Biochemist: Which surface is this binder meant to cover? It is a two-helix minibinder of 68 residues, and the target is the UPF0102 protein SALB1_2314 from Gammaproteobacteria.

Target: MVVGRLSRLTVGRDAETRVDRAARRHGWKRVARNYTVRGGELDLVYRTADLLVVVEVRYRSRDDYGGAVASVTPRKQRRIVLATRHLLAAHPEYADLAVRFDVVGVDDSDDFNWIENAFHAE

Starting binder: MLSPDERRLAELRAEHDRLRIRWLELLEEMRRSGGGDPELEAEFEEVSRQLRVVFNEIMKILKIIEAQ

This is the structural model for those sequences.
């Protein structure tokens, strides 16, 4: 038996795992998963040849047309940026990489809507 | 020998790499100029749009290959 809140948490972890599998098969090297600091959390972080890519994963039903980017509020964006700054402070080897923030919407059909450069750090 | 899906994936990855390199060049040009050049910004937005289209195609084909 599945309770609604527990079902959403399980679906969210499944969505993260599917995104992570696709990103790693694409050749990105995972730097972090569920990186948590005071005031923020990063779902997935990857290193490419010239980018540090921070990926926020949003599970959305097919009938939710609000879009994955809209679901990442300015407050959530600030928390993602804060956690990214903490990660970078711990890894000076990434100092010269451009940082990109992606949002990935995952729906019930297992399709991805991957939005590269969905928002900027200000 | 690559399957047709694997050949298409390789083509998409090459296109995405070319677009990503251009995206980084534009980002650096905008940084050097201090921003505000509307032609440069328009090209940056178009390359960003093309990147998203190509990357989503890559993610779809990776899923197809995984299912095989």
């Amino acid at each position: 038996m599945v309770v609604g809140r527990l079902s959403r948490l399980t679906v969210g972890r499944d969505a993260e795992t599917r995104v992570d599998r696709a990103a790693r098969r694409h050749g990105w090297k995972r730097v972090a998963r569920n990186y948590t600091v005071r005031g923020g959390e990063l779902d997935l972080v990857y290193r490419t040849a010239d980018l540090l890519v921070v990926v926020e994963v949003r599970y959305r039903s097919r009938d939710d047309y609000g879009g994955a980017v809209a679901s990442v509020t300015p407050r959530k964006q600030r928390r993602i940026v804060l956690a990214t700054r903490h990660l970078l402070a711990a890894h000076p080897e990434y100092a010269d990489l451009a940082v990109r923030f992606d949002v990935v919407g995952v729906d019930d059909s297992d399709d991805f809507n991957w939005i590269e450069n969905a928002f900027h750090a200000e | 020998m690559l399957s047709p899906d694997e050949r298409r994936l390789a083509e998409l990855r090459a296109e995405h790499d070319r677009l990503r390199i251009r995206w980084l060049e534009l980002l650096e040009e905008m940084r050097r100029s201090g921003g505000g050049d509307p032609e440069l910004e328009a090209e940056f937005e178009e390359v960003s749009r093309q990147l998203r289209v190509v990357f989503n195609e890559i993610m779809k084909i990776l899923k197809i290959i995984e299912a095989q």

Structural biologist: The site spans a helix near the target's N-terminus, several strands and the neighboring loops. Every structure and outcome we discuss is computed, and none is measured. Each variant is compared with the reference, the best design so far.

Biochemist: The starting binder has no reliable pose, so its residues have no assignable partners. Does L24→K, in its first helix, damage the interface?

Structural biologist: Yes, predicted binding suffers. The pose stays uncertain, so no contact explains why.

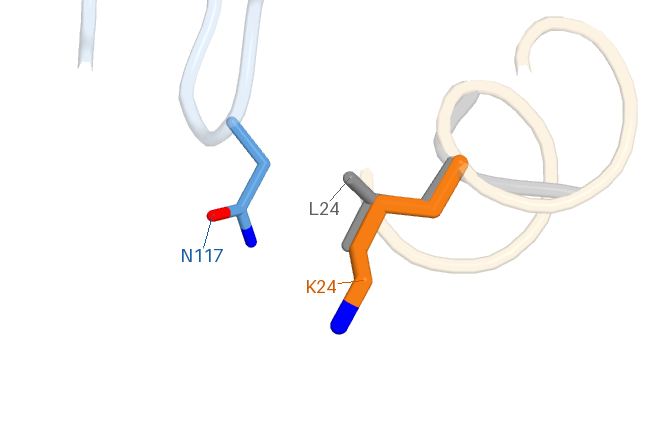
Binder swap L24→K near target N117, with the old binder overlaid on the new pose, the old side chain gray, the new one orange and target residues blue. The close-ups each come from a single predicted structure, whose polar contacts are dashed; the description keeps to bonds found in a majority of the models.

Biochemist: I propose that E66→W, in the binder's second helix, impairs recognition. True?

Structural biologist: True, recognition is predicted to weaken. An acid becomes a bulky aromatic, but without a dependable pose I cannot say which property matters.

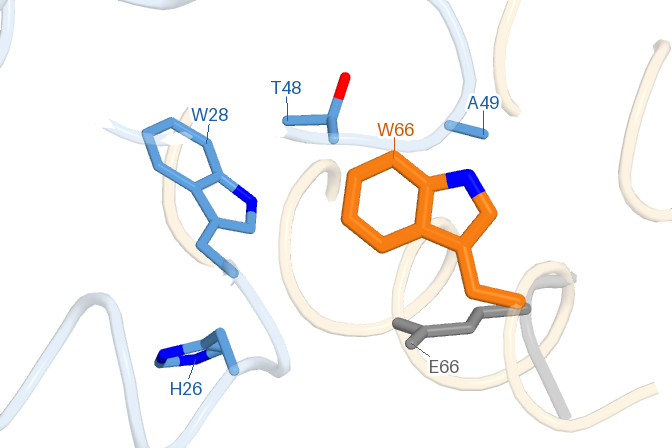
E66→W near target H26, W28, T48 and A49, with the old binder overlaid on the new pose.

Biochemist: I'm tempted to drop R20→F, in the binder's first helix. Would I miss a better binder?

Structural biologist: No, drop it; expected binding declines. The swap removes a positive charge, though the placement is too uncertain to identify a lost partner.

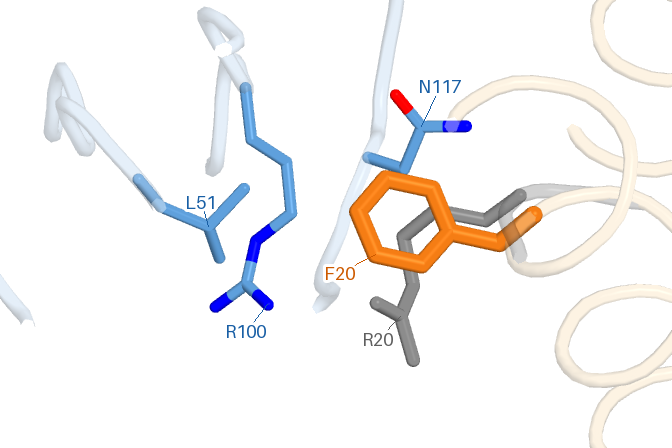
R20→F near target L51, R100 and N117, with the old binder overlaid on the new pose.

Biochemist: Back in the binder's second helix, does E66→S hurt?

Structural biologist: Yes, modelled binding suffers, and the pose remains unresolved. Both small and large replacements fare worse, which suggests that the glutamate's charge is useful.

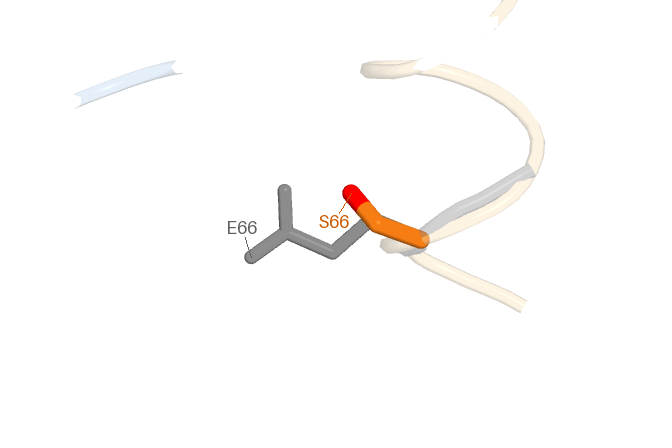
E66→S, with the old binder overlaid on the new pose and no target residue close enough to draw.

Biochemist: Suppose I say that L62→A, on the same helix, impairs recognition.

Structural biologist: The prediction agrees. Alanine offers less nonpolar surface, but with neither design reliably placed, that is only a possible cause.

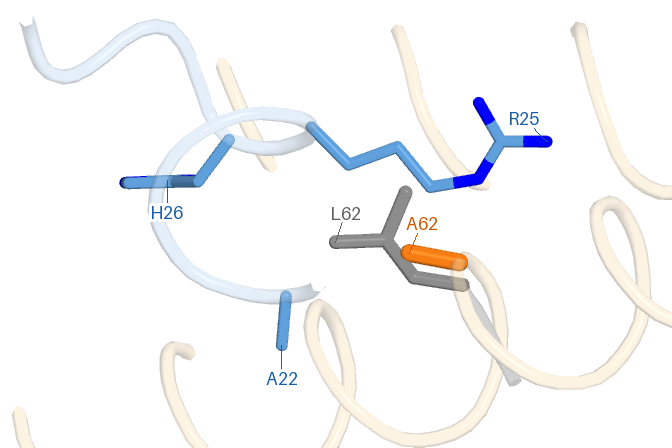
L62→A with target A22, R25 and H26.

Biochemist: Would leaving out R13→Y, in the binder's first helix, cost me a better design?

Structural biologist: No, predicted binding falls. There are still no trustworthy contacts to interpret, and the start remains the reference.

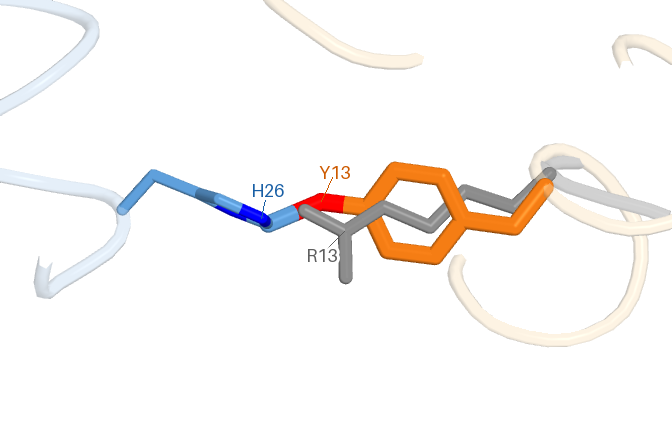
R13→Y near target H26, with the old binder overlaid on the new pose.

Biochemist: Can you tell me whether L27→R, farther along that helix, damages the interface?

Structural biologist: No, it is predicted to benefit binding. The binder now takes a defined pose, with its R27 hydrogen bonding to the backbone of target V99. Arginine's long, polar side chain may anchor it to that strand in a way leucine cannot. This variant becomes the reference.

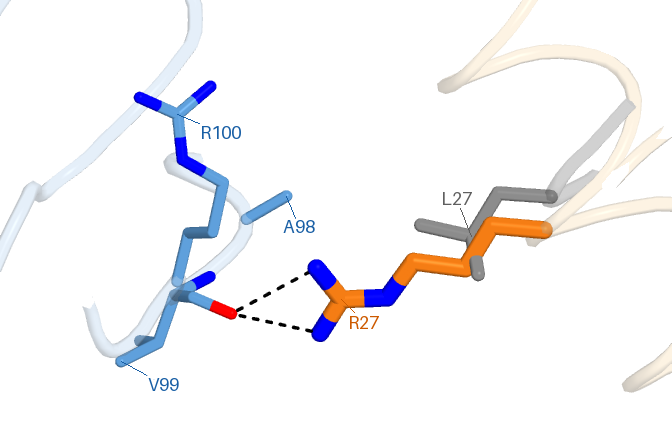
L27→R with target A98, V99 and R100.

Biochemist: In this reference, F55 on the binder's second helix nestles against target H26, W28, W114 and E116. F55→S would impair recognition: true?

Structural biologist: True, and the predicted loss is large. The pose becomes uncertain, probably because little serine cannot fill that largely aromatic patch.

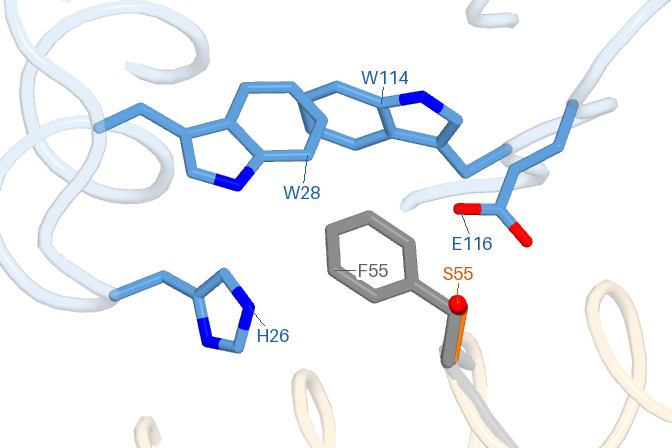
F55→S overlaid on the earlier pose, with target H26, W28, W114 and E116.

Biochemist: F55→Q offers the same patch a longer side chain. Would I miss anything by dropping it?

Structural biologist: No, computed binding declines sharply, again without a settled pose. A flexible amide apparently cannot stand in for the flat, nonpolar ring.

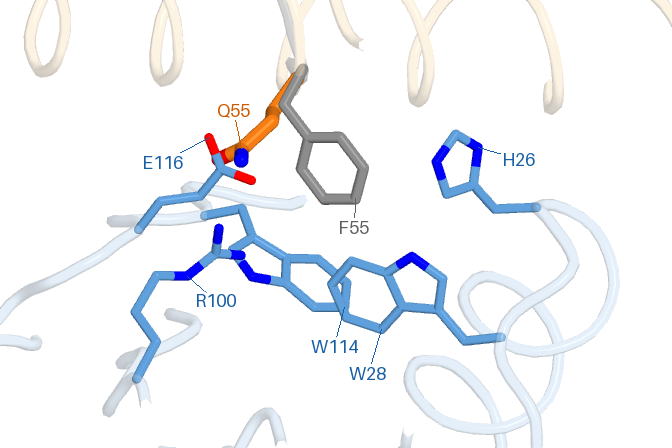
F55→Q overlaid on the earlier pose, with target H26, W28, R100, W114 and E116.

Biochemist: Binder R13 hydrogen bonds to the backbone of target R25 and leans on target H26. Is R13→L damaging?

Structural biologist: Yes, predicted binding suffers badly, and the binder has no clear placement. Leucine's side chain cannot donate a hydrogen bond. Since tyrosine also fares worse here, arginine's reach and charged tip may suit this end of the target helix.

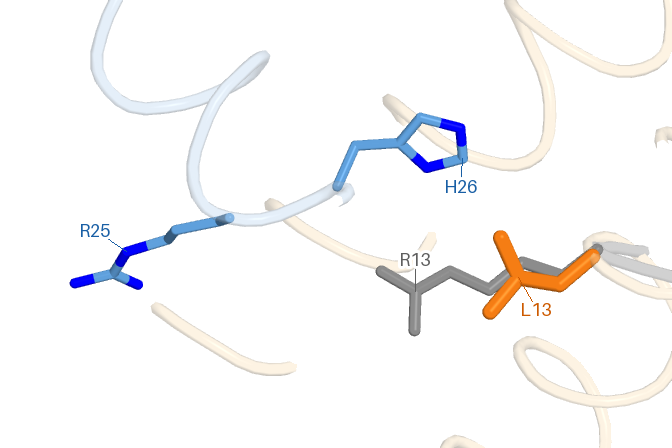
R13→L overlaid on the earlier pose, with target R25 and H26.

Biochemist: Binder L24 rests against target D50. Is it true that L24→Q impairs recognition?

Structural biologist: Yes, severely in the prediction, and no reliable pose survives. Lysine and glutamine both lose to leucine, so nonpolar packing seems more useful here than a polar group, even beside an aspartate.

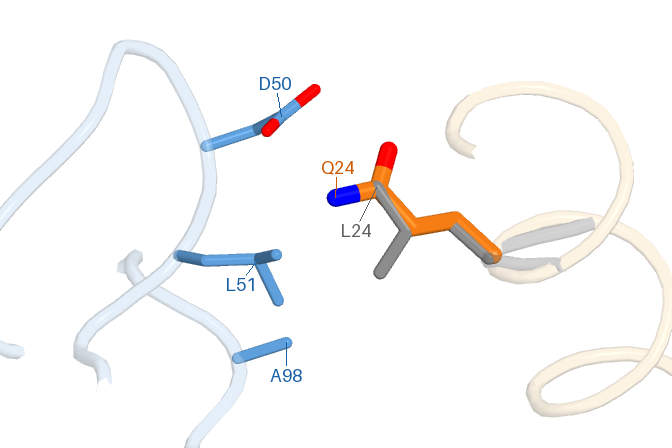
L24→Q overlaid on the earlier pose, with target D50, L51 and A98.

Biochemist: M59, in the binder's second helix, touches target A22, H26, F112 and W114. If I skip M59→R, do I miss an improvement?

Structural biologist: No, expected binding is far weaker, with no dependable pose. The swap probably pushes a charge into a mostly nonpolar recess between the target's helix and strand.

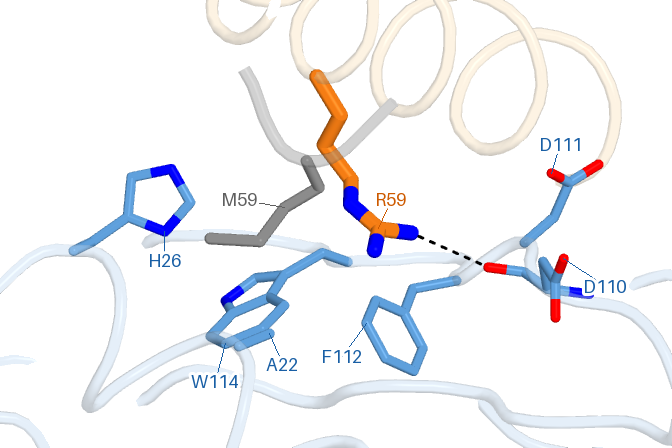
M59→R with target A22, H26, D110, D111, F112 and W114.

Biochemist: L9, early in the binder's first helix, makes no consistent target contact. Does L9→Y harm the interface?

Structural biologist: No, modelled binding improves. Binder Y9 hydrogen bonds to target H26, although binder R13 loses its bond to the backbone of target R25. Tyrosine's extra reach and hydroxyl seem to outweigh that loss. The new reference carries both L9→Y and L27→R.

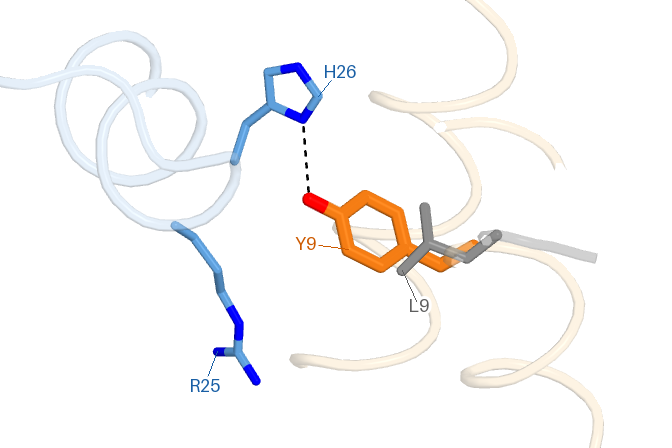
L9→Y with target R25 and H26.

Biochemist: Return to binder F55, seated among target H26, W28, W114 and E116. My claim is that F55→E impairs recognition.

Structural biologist: It does, by a wide predicted margin, and the defined pose is lost. Repulsion from target E116 may contribute, but the neutral replacements also do poorly, so the missing ring is the likelier common cause.

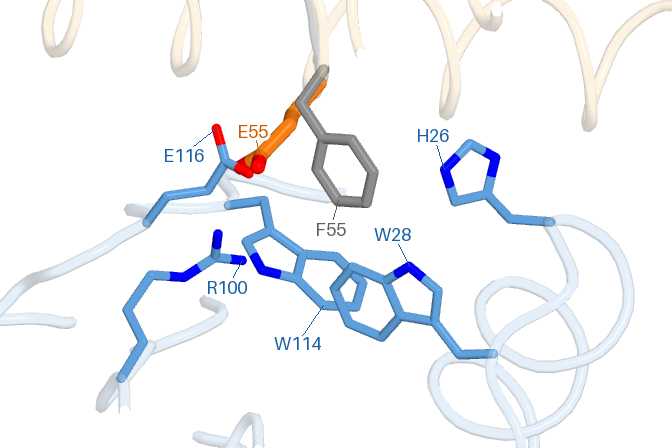
F55→E overlaid on the earlier pose, with target H26, W28, R100, W114 and E116.

Biochemist: E41, in the binder's second helix, has no regular partner on the target. Would dropping E41→Q mean missing a better binder?

Structural biologist: Yes, keep it; predicted binding is far better. Q41 has no regular partner either, and binder K63 stops resting against target D110, so the contacts do not explain the gain. Removing a negative charge might help the binder's own helices or its overall electrostatics, but that is conjecture. The swap joins the reference.

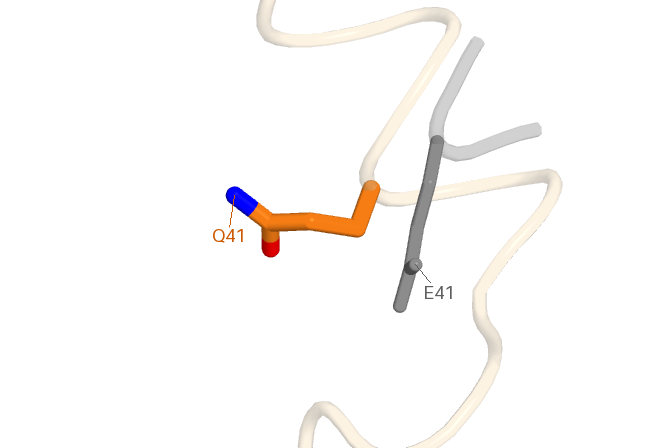
E41→Q, with no target residue close enough to draw.

Biochemist: R52, on that same binder helix, lies along target I115 and E116 and hydrogen bonds to the backbone of target E116 and N117. Does R52→H do damage?

Structural biologist: Yes, computed binding suffers greatly. Histidine bonds instead to target N113 and the backbone of target W114. Binder M59 gains contact with target A22, but binder R20 loses its packing with target D50 and L51, as does binder W23 with target R100. The shorter side chain may shift the binder at its first helix's expense.

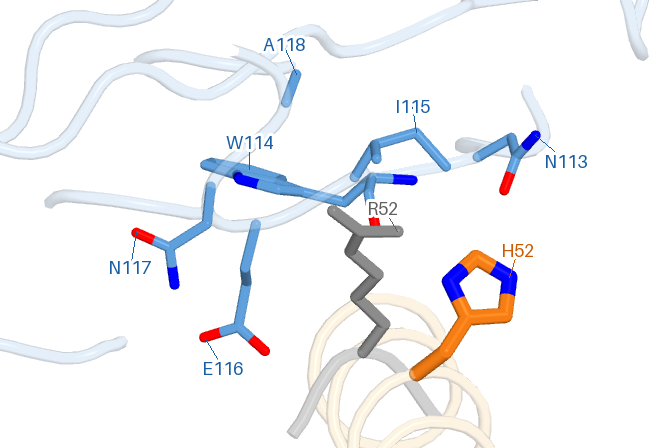
R52→H with target N113, W114, I115, E116, N117 and A118.

Biochemist: Binder Y9 both touches and hydrogen bonds to target H26. True or false: Y9→I impairs recognition?

Structural biologist: True, with a steep predicted decline and an unresolved pose. Like leucine, isoleucine lacks the ring and hydroxyl that appear to engage the histidine.

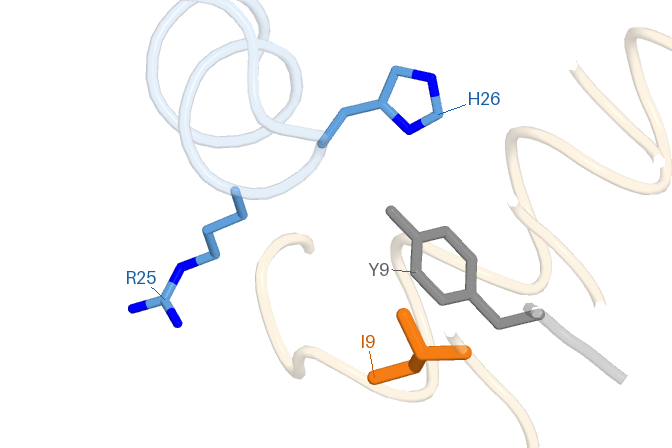
Y9→I with target R25 and H26.

Biochemist: Which design comes out best overall?

Structural biologist: The one carrying L9→Y, L27→R and E41→Q. Its predicted binding is far better than the start's, and its interface is modelled with confidence.

Final binder: MLSPDERRYAELRAEHDRLRIRWLELREEMRRSGGGDPELQAEFEEVSRQLRVVFNEIMKILKIIEAQ

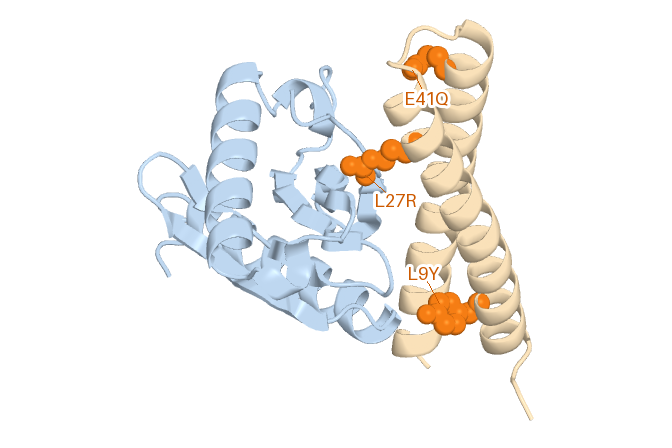
The whole final complex, with the target pale blue, the binder pale orange and the side chains that differ from the start as orange spheres.

Biochemist: So what does this target want from a binder?

Structural biologist: The predictions favor a nonpolar center: an aromatic ring at binder position 55 and a flexible, uncharged methionine at 59, against the patch around target H26 and W114. Around it, they favor long side chains that donate hydrogen bonds. Binder Y9 reaches target H26, while binder R13, R27 and R52 bond to the target backbone, respectively at H26, at V99, and at E116 and N117. They also prefer leucine at binder positions 24 and 62, and glutamine over glutamate at 41, away from the interface.

In the final model, binder R20 forms a salt bridge with target D50, and binder E66 with target R21, which may explain why replacing them is costly. Binder H16, W23, N56, I58 and K63 also touch the target, but no swap tests them. The predictions argue against polar or charged residues in the center, aliphatic residues at binder position 9, and shortening the arginines that reach the target's backbone.